Mutations in an antibody Fv against a Lachnospiraceae NUDIX hydrolase

The target was a NUDIX family hydrolase from Lachnospiraceae, possibly a single domain of it: MLIAERIRGRRKTMSEQIKRVNRELKFKGTIIDFYQDTMEINGDHTVVWDFIKHKGAAAVVPVTEDGKILMVRQYRNALERYTLEIPAGALDEEGEPGFKCAARELEEETGYKSEELEWLITLRTTVAFCNEKIEVYVAKNLIPSNSI

The starting binder was an antibody Fv: VH: EVQLQESGPSLVKPSQTLSLTCSVTGDSVTNLSWSWIRKFPGNKLEYMGYIRDSGTIYYHPSLKSRISITRDTSKNQHYLQLSSVTTEDTATYYCANLLRGYWGEGTLVTVSA VL: DIVLTQSPATLSVTPGDSVSLSCRASQSLLVILHWYQQKSHESPRLLIKYAKELVSGIPSRFSGSGSGTDFTLSINSVETEDFGMYFCQQDYTDPTTFGGGTKLEIK

Folding the sequences together gives this model.
């Protein structure tokens, strides 16, 4: 709070407090792209920040008739273990609507589908260096899918 | 502006392999998903398959034994191959990105002796 | 495969008439149903996505409605440029499928 007020009071630097002056792709991965951003701070100096570009994801909270939540067990290589999580997955393509992704991932991961998907919340999971956005939906009135 | 253009032979003999190229301009072939669709005489559309930005491939089950979809990032192109064609494969072939509604102009391929 | 059934197969109208085209799915698609127009010797043109969303650049006389298994494309006051084939498409689940089409023709 105090730092923000001092920055606002400095007329010499008031229009540009933090400015990205360059973004350089360092590695194009399978699901992420790694960049390094050159940032100009208050017109005084520059720093380099890491940035990871992610196309986005969706997740779904599948609610059973008795008010419980279906969960999936998933191996997470980053943690080197299995976790218990709500169904989720990455968008097939940047720009795919989150509700379409949520419906797909629900069916693929649980064998259920739902005609009642309702947006719950959008999460920004790792804002310090990644632009990942996860749209979370609630699925009610689950119906068994006959998908194989 | 993204543009798609199909190219390849307009006449293929039965039992041969149909090979088509889709040239992409205005974006990288690795940034979007690319589909092949064909339109038969009588206006029936059939989805054939896709290649995603990740390189993940899907083929329609009815074509799986005969179809190949690939891409070349250096040429910004993606390709369709359909082996063992018959006269029933005569159609106009389109490449497309369905999410954004991008379609090529289409190319008529006739399979005839 | 999800079957999309379009009706009527042919619709003959006079410019200025308002029309509705039907697409019925063999299972629920939620709202994941799209509408295309295709004129002779042209590529398909996306009109409506996700049942109701008008694509940028498409005239406002086109509209879409429906969800689940029953979907409608409406054209308010048909113009001469609107004659051609119309078809619905789903990509709710693989494989993507198309309807058999409705031909809109001048009476």

Residues are numbered sequentially along each chain. Binder positions carry HC (heavy chain) or LC (light chain), and all other numbered residues are the target's. The structures and binding effects here were predicted by a model, and none is an experimental result.

The site centred on an acidic loop, Asp92 to Pro97, and the helix residues Phe99 and Lys100. In the starting design, HC Ser33, HC Asn97 and HC Arg100 made polar contacts with Glu93, while HC Leu99 lay along the loop. The light chain covered Pro97, Phe99 and Lys100 and reached Glu115 in another loop. Each step was made on the best design so far, called the parent.

1. HC Ser33 to His and HC Asp53 to Gln together were predicted to weaken binding. The serine, in CDR-H1, had hydrogen bonded to Glu93 through both backbone and side chain, and the aspartate, in CDR-H2, had formed a salt bridge with Lys55. The variant could not be placed reliably. Added bulk, lost charge or both may have been responsible.

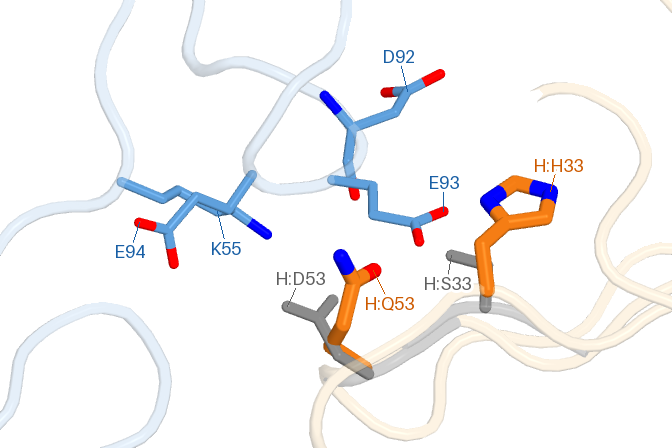
HC Ser33 to His and HC Asp53 to Gln overlaid on the parent's pose near Lys55 and Asp92 to Glu94, with old side chains gray, new ones orange and target residues blue. Each close-up shows one of several predicted models, with close polar atoms joined by dashes; the text counts only contacts that most of the models share.

2. With HC Arg100 to Leu, predicted affinity decreased. This CDR-H3 arginine had paired with Glu93 and hydrogen bonded to the backbone of Glu94. A leucine side chain can do neither, which probably explained the loss, although the model gave no dependable pose.

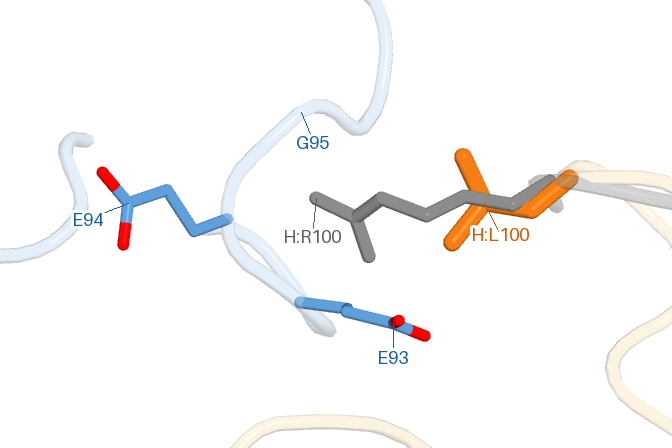
HC Arg100 to Leu overlaid on the parent's pose, beside Glu93, Glu94 and Gly95.

3. HC Thr30 to Ser left predicted affinity about the same, and the parent was retained. The CDR-H1 threonine had only grazed Lys28, on a strand, and the serine made no lasting contact. The missing methyl group apparently mattered little.

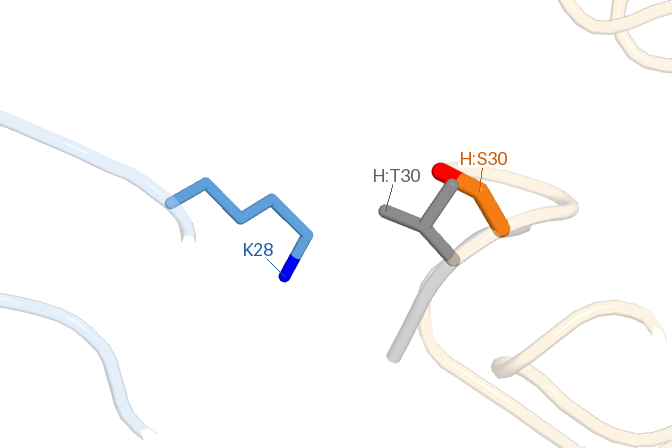
HC Thr30 to Ser, shown with Lys28.

4. The HC Leu99 to Phe variant was predicted to bind far worse. The CDR-H3 leucine had rested against Glu93, Gly95 and Glu96, where glycine's lack of a side chain allows a close approach to the backbone. No reliable pose emerged, but a rigid aromatic ring may have fitted that surface poorly.

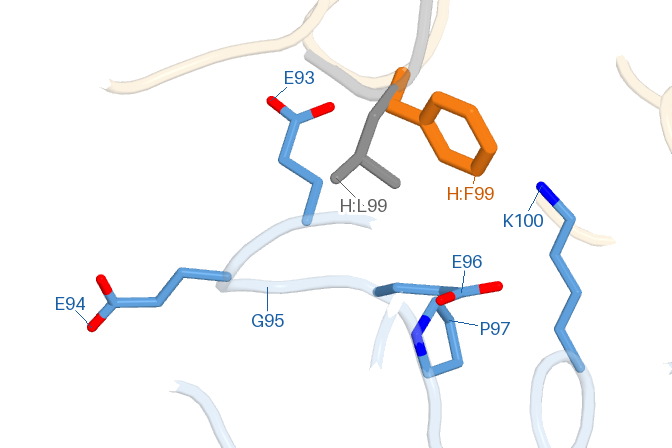
HC Leu99 to Phe overlaid on the parent's pose, with Glu93 to Pro97 and Lys100.

5. HC Ser33 to Tyr was predicted to weaken binding greatly. The serine had held Glu93 at short range, and with tyrosine the binder's placement became uncertain. Tyrosine also has a hydroxyl, but carries it much farther from the backbone, so its ring probably crowded the glutamate.

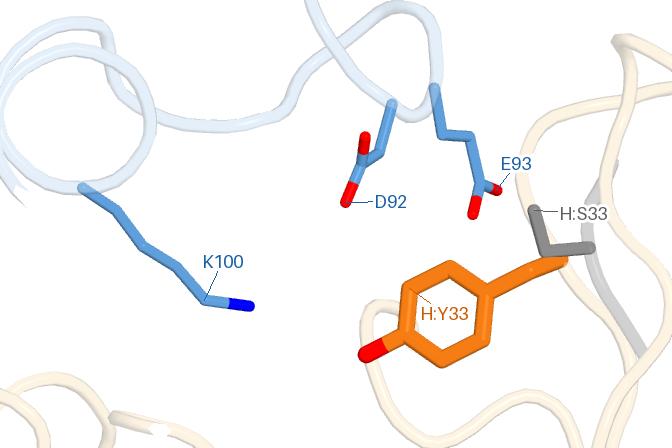
HC Ser33 to Tyr overlaid on the parent's pose, near Asp92, Glu93 and Lys100.

6. HC Leu99 to Arg was inferior by the score. Leucine's fit against Glu93, Gly95 and Glu96 gave way to a poorly defined complex. A positive charge might seem suited to an acidic loop, but this position appeared to depend more on shape and nonpolar packing.

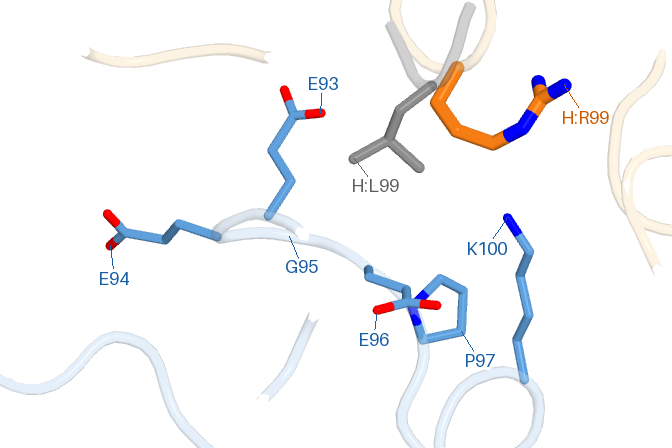
HC Leu99 to Arg overlaid on the parent's pose, with Glu93 to Pro97 and Lys100.

7. HC Ser33 to Thr combined with LC Ser28 to Arg was predicted to bind better and became the parent. Threonine kept the side-chain hydrogen bond to Glu93, though the backbone one was not seen. The CDR-L1 arginine touched Glu115 as serine had and added a salt bridge to it, while LC Asp91 gained a backbone hydrogen bond to Lys100. The new charge pair was a plausible contributor, but this step did not separate the two mutations.

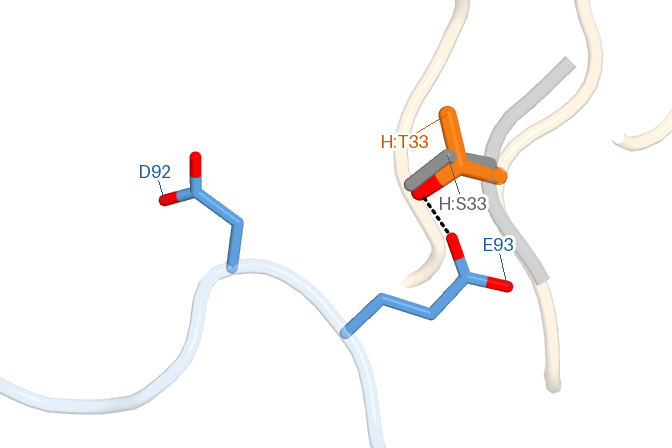
HC Ser33 to Thr, shown with Asp92 and Glu93.

8. Predicted affinity decreased sharply with HC Leu99 to Ser. The model could not settle on a pose, and the small polar serine probably could not cover Glu93, Gly95 and Glu96 as leucine had. Aromatic, charged and small replacements had now all lost, suggesting a need for a medium-sized aliphatic side chain.

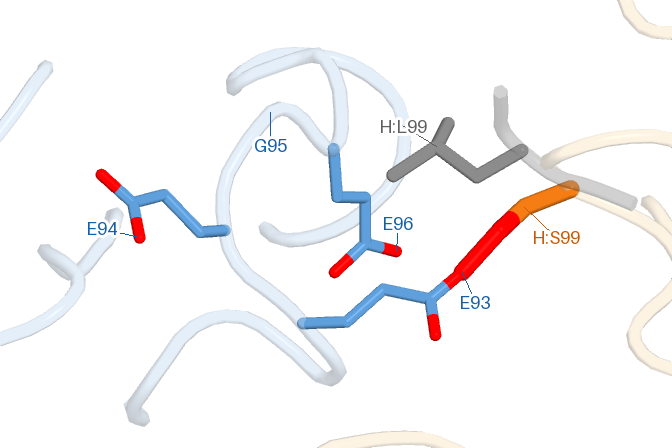
HC Leu99 to Ser, beside the stretch from Glu93 to Glu96.

9. LC Asp91 to Tyr was far inferior by the score. The CDR-L3 aspartate had held Lys100 through a salt bridge and a backbone hydrogen bond, whereas the variant had no trustworthy placement. Losing the negative charge opposite that lysine was a likely cause, perhaps along with the ring's bulk.

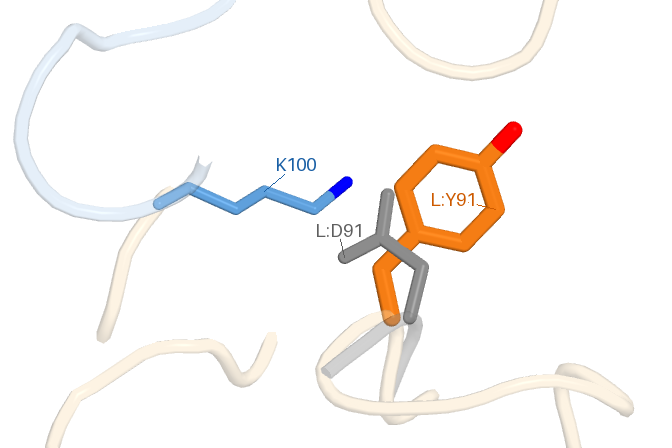
LC Asp91 to Tyr overlaid on the parent's pose, with Lys100.

10. LC Leu29 to Ile was predicted to strengthen binding and was carried forward. Neither residue touched the target consistently, so the contacts did not explain the gain. The different branching may have adjusted CDR-L1, whose neighbouring residues met Glu115 and Phe99.

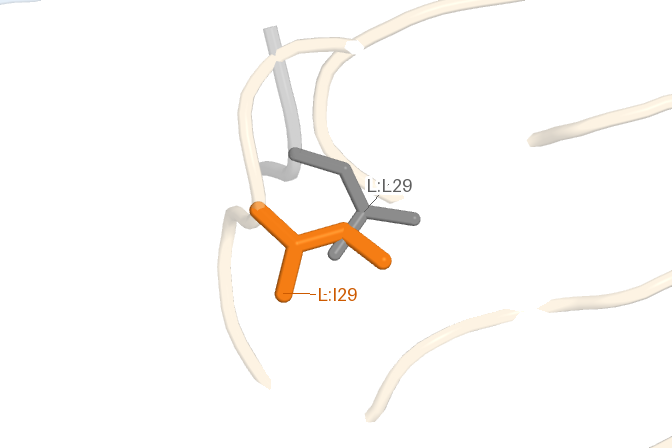
LC Leu29 to Ile, with no target residue near enough to draw.

11. With HC Leu99 to Tyr and LC Asp91 to Arg, the Fv was predicted to bind far worse. It adopted a different pose. Instead of covering the acidic loop, the tyrosine lay against Asp44, His45 and Thr46 and hydrogen bonded to Thr46. The arginine only brushed Thr46, and the link to Lys100 was gone. Crowding at the loop or repulsion from Lys100 could each have disfavoured the original pose.

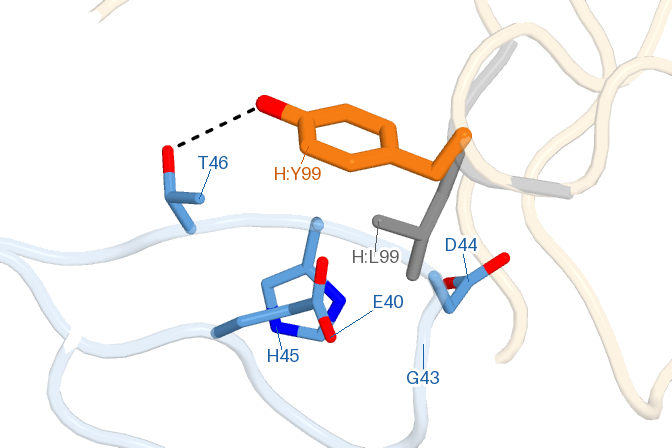
HC Leu99 to Tyr, with the parent overlaid on the new pose near Glu40 and Gly43 to Thr46.

12. LC Tyr50 to Phe caused a large decrease in predicted affinity. In the parent this CDR-L2 tyrosine had leaned on Pro97. Phenylalanine touched Pro97, Phe99 and Lys100, and LC Asp91 added packing against Lys100, but HC Arg52 came close to the similarly charged Arg104. That repulsion may have contributed, although the contacts did not clearly explain why removing a hydroxyl cost so much.

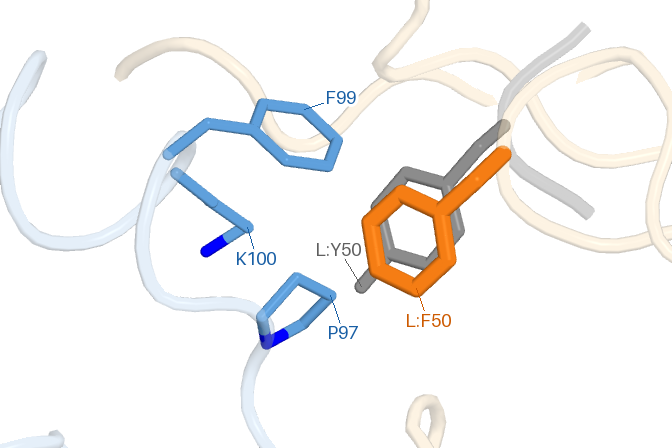
LC Tyr50 to Phe, shown with Pro97, Phe99 and Lys100.

13. HC Asp53 to Tyr together with HC Leu99 to Gly was predicted to weaken binding greatly. The tyrosine traded the Lys55 salt bridge for packing against Ile31, Lys55 and Asp92 and a hydrogen bond to the Leu91 backbone. Glycine gave up leucine's coverage of the loop and scarcely reached Glu93. HC Thr33 switched its hydrogen bond from Glu93 to the Asp92 backbone, and HC Arg52 paired with Glu108 while approaching Arg104. The new contacts apparently did not make up for those lost, though neither mutation could be blamed alone.

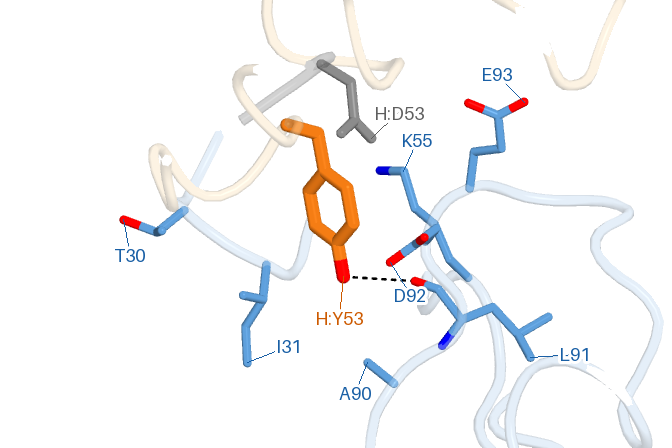
HC Asp53 to Tyr, with Thr30, Ile31, Lys55 and Ala90 to Glu93.

14. The LC Arg28 to Leu variant was predicted to bind worse. Leucine lay against Lys113 and Glu115, and LC Tyr92 gained a hydrogen bond to Glu107, but the salt bridge to Glu115 was lost. This single mutation suggested that the arginine's charge was worth more than nonpolar contact here.

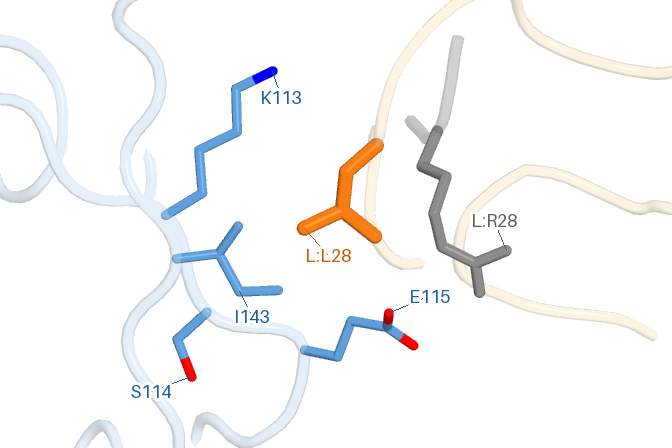
LC Arg28 to Leu, shown with Lys113, Ser114, Glu115 and Ile143.

15. HC Tyr58 to Trp made no appreciable difference to predicted binding and was not kept. Neither aromatic residue at this CDR-H2 position had a persistent contact with the target, so the larger ring probably had little to gain or disturb.

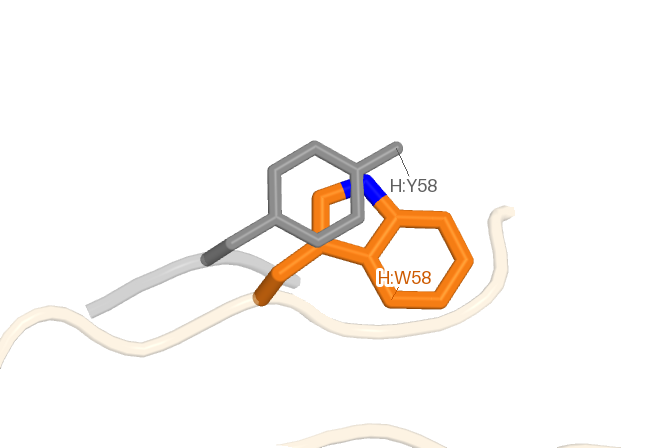
HC Tyr58 to Trp, with no target residue within drawing range.

16. Predicted affinity increased with LC Pro95 to Leu, and the mutation was kept. Neither residue engaged the target steadily, and the only new contact put LC Asp94 near Asp92, a pairing of like charges that would not be expected to help. Replacing proline may have relaxed CDR-L3, but the contacts left the gain unexplained.

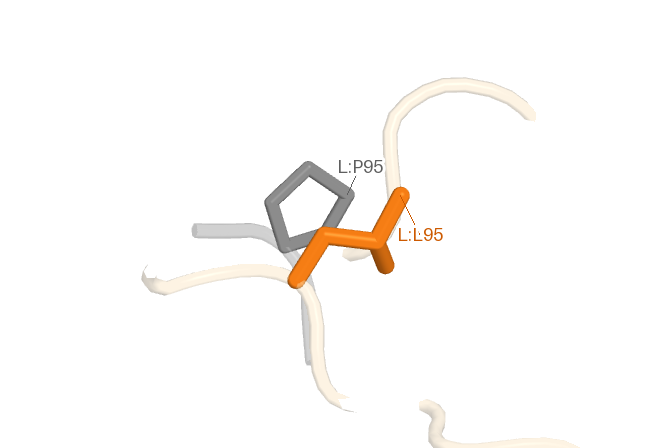
LC Pro95 to Leu, with no target residue close enough to show.

The best design came from step 16 and carried HC Ser33 to Thr, LC Ser28 to Arg, LC Leu29 to Ile and LC Pro95 to Leu. It was predicted to bind far better than the starting Fv, with moderate confidence in the modelled interface.

Its sequence was: VH: EVQLQESGPSLVKPSQTLSLTCSVTGDSVTNLTWSWIRKFPGNKLEYMGYIRDSGTIYYHPSLKSRISITRDTSKNQHYLQLSSVTTEDTATYYCANLLRGYWGEGTLVTVSA VL: DIVLTQSPATLSVTPGDSVSLSCRASQRILVILHWYQQKSHESPRLLIKYAKELVSGIPSRFSGSGSGTDFTLSINSVETEDFGMYFCQQDYTDLTTFGGGTKLEIK

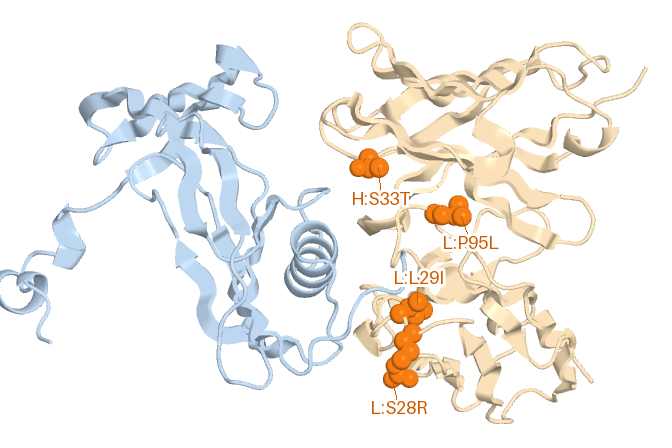
The whole final complex, with the target pale blue, the binder pale orange and the side chains that differ from the start as orange spheres.

At the acidic loop, the predictions favoured a small hydroxyl side chain at HC 33 and leucine at HC 99. HC Thr33 and HC Asn97 hydrogen bonded to Glu93 in the final design. Arginine was preferred to leucine at HC 100, although it ended with only its bond to the Glu94 backbone. HC Arg52 paired with Asp92 and HC Asp53 with Lys55, but neither pairing was tested in isolation.

On the light chain, they favoured a negative charge at LC 91 facing Lys100, a positive charge at LC 28 facing Glu115, and tyrosine at LC 50 beside Pro97 and Phe99. The unmutated LC Val31 and LC Ile32 gave Phe99 nonpolar cover, while LC Ile29 and LC Leu95 seemed to help indirectly. The predictions argued against bulky rings at HC 33, replacing HC Leu99, removing the hydroxyl of LC Tyr50, and trading salt bridges for extra packing.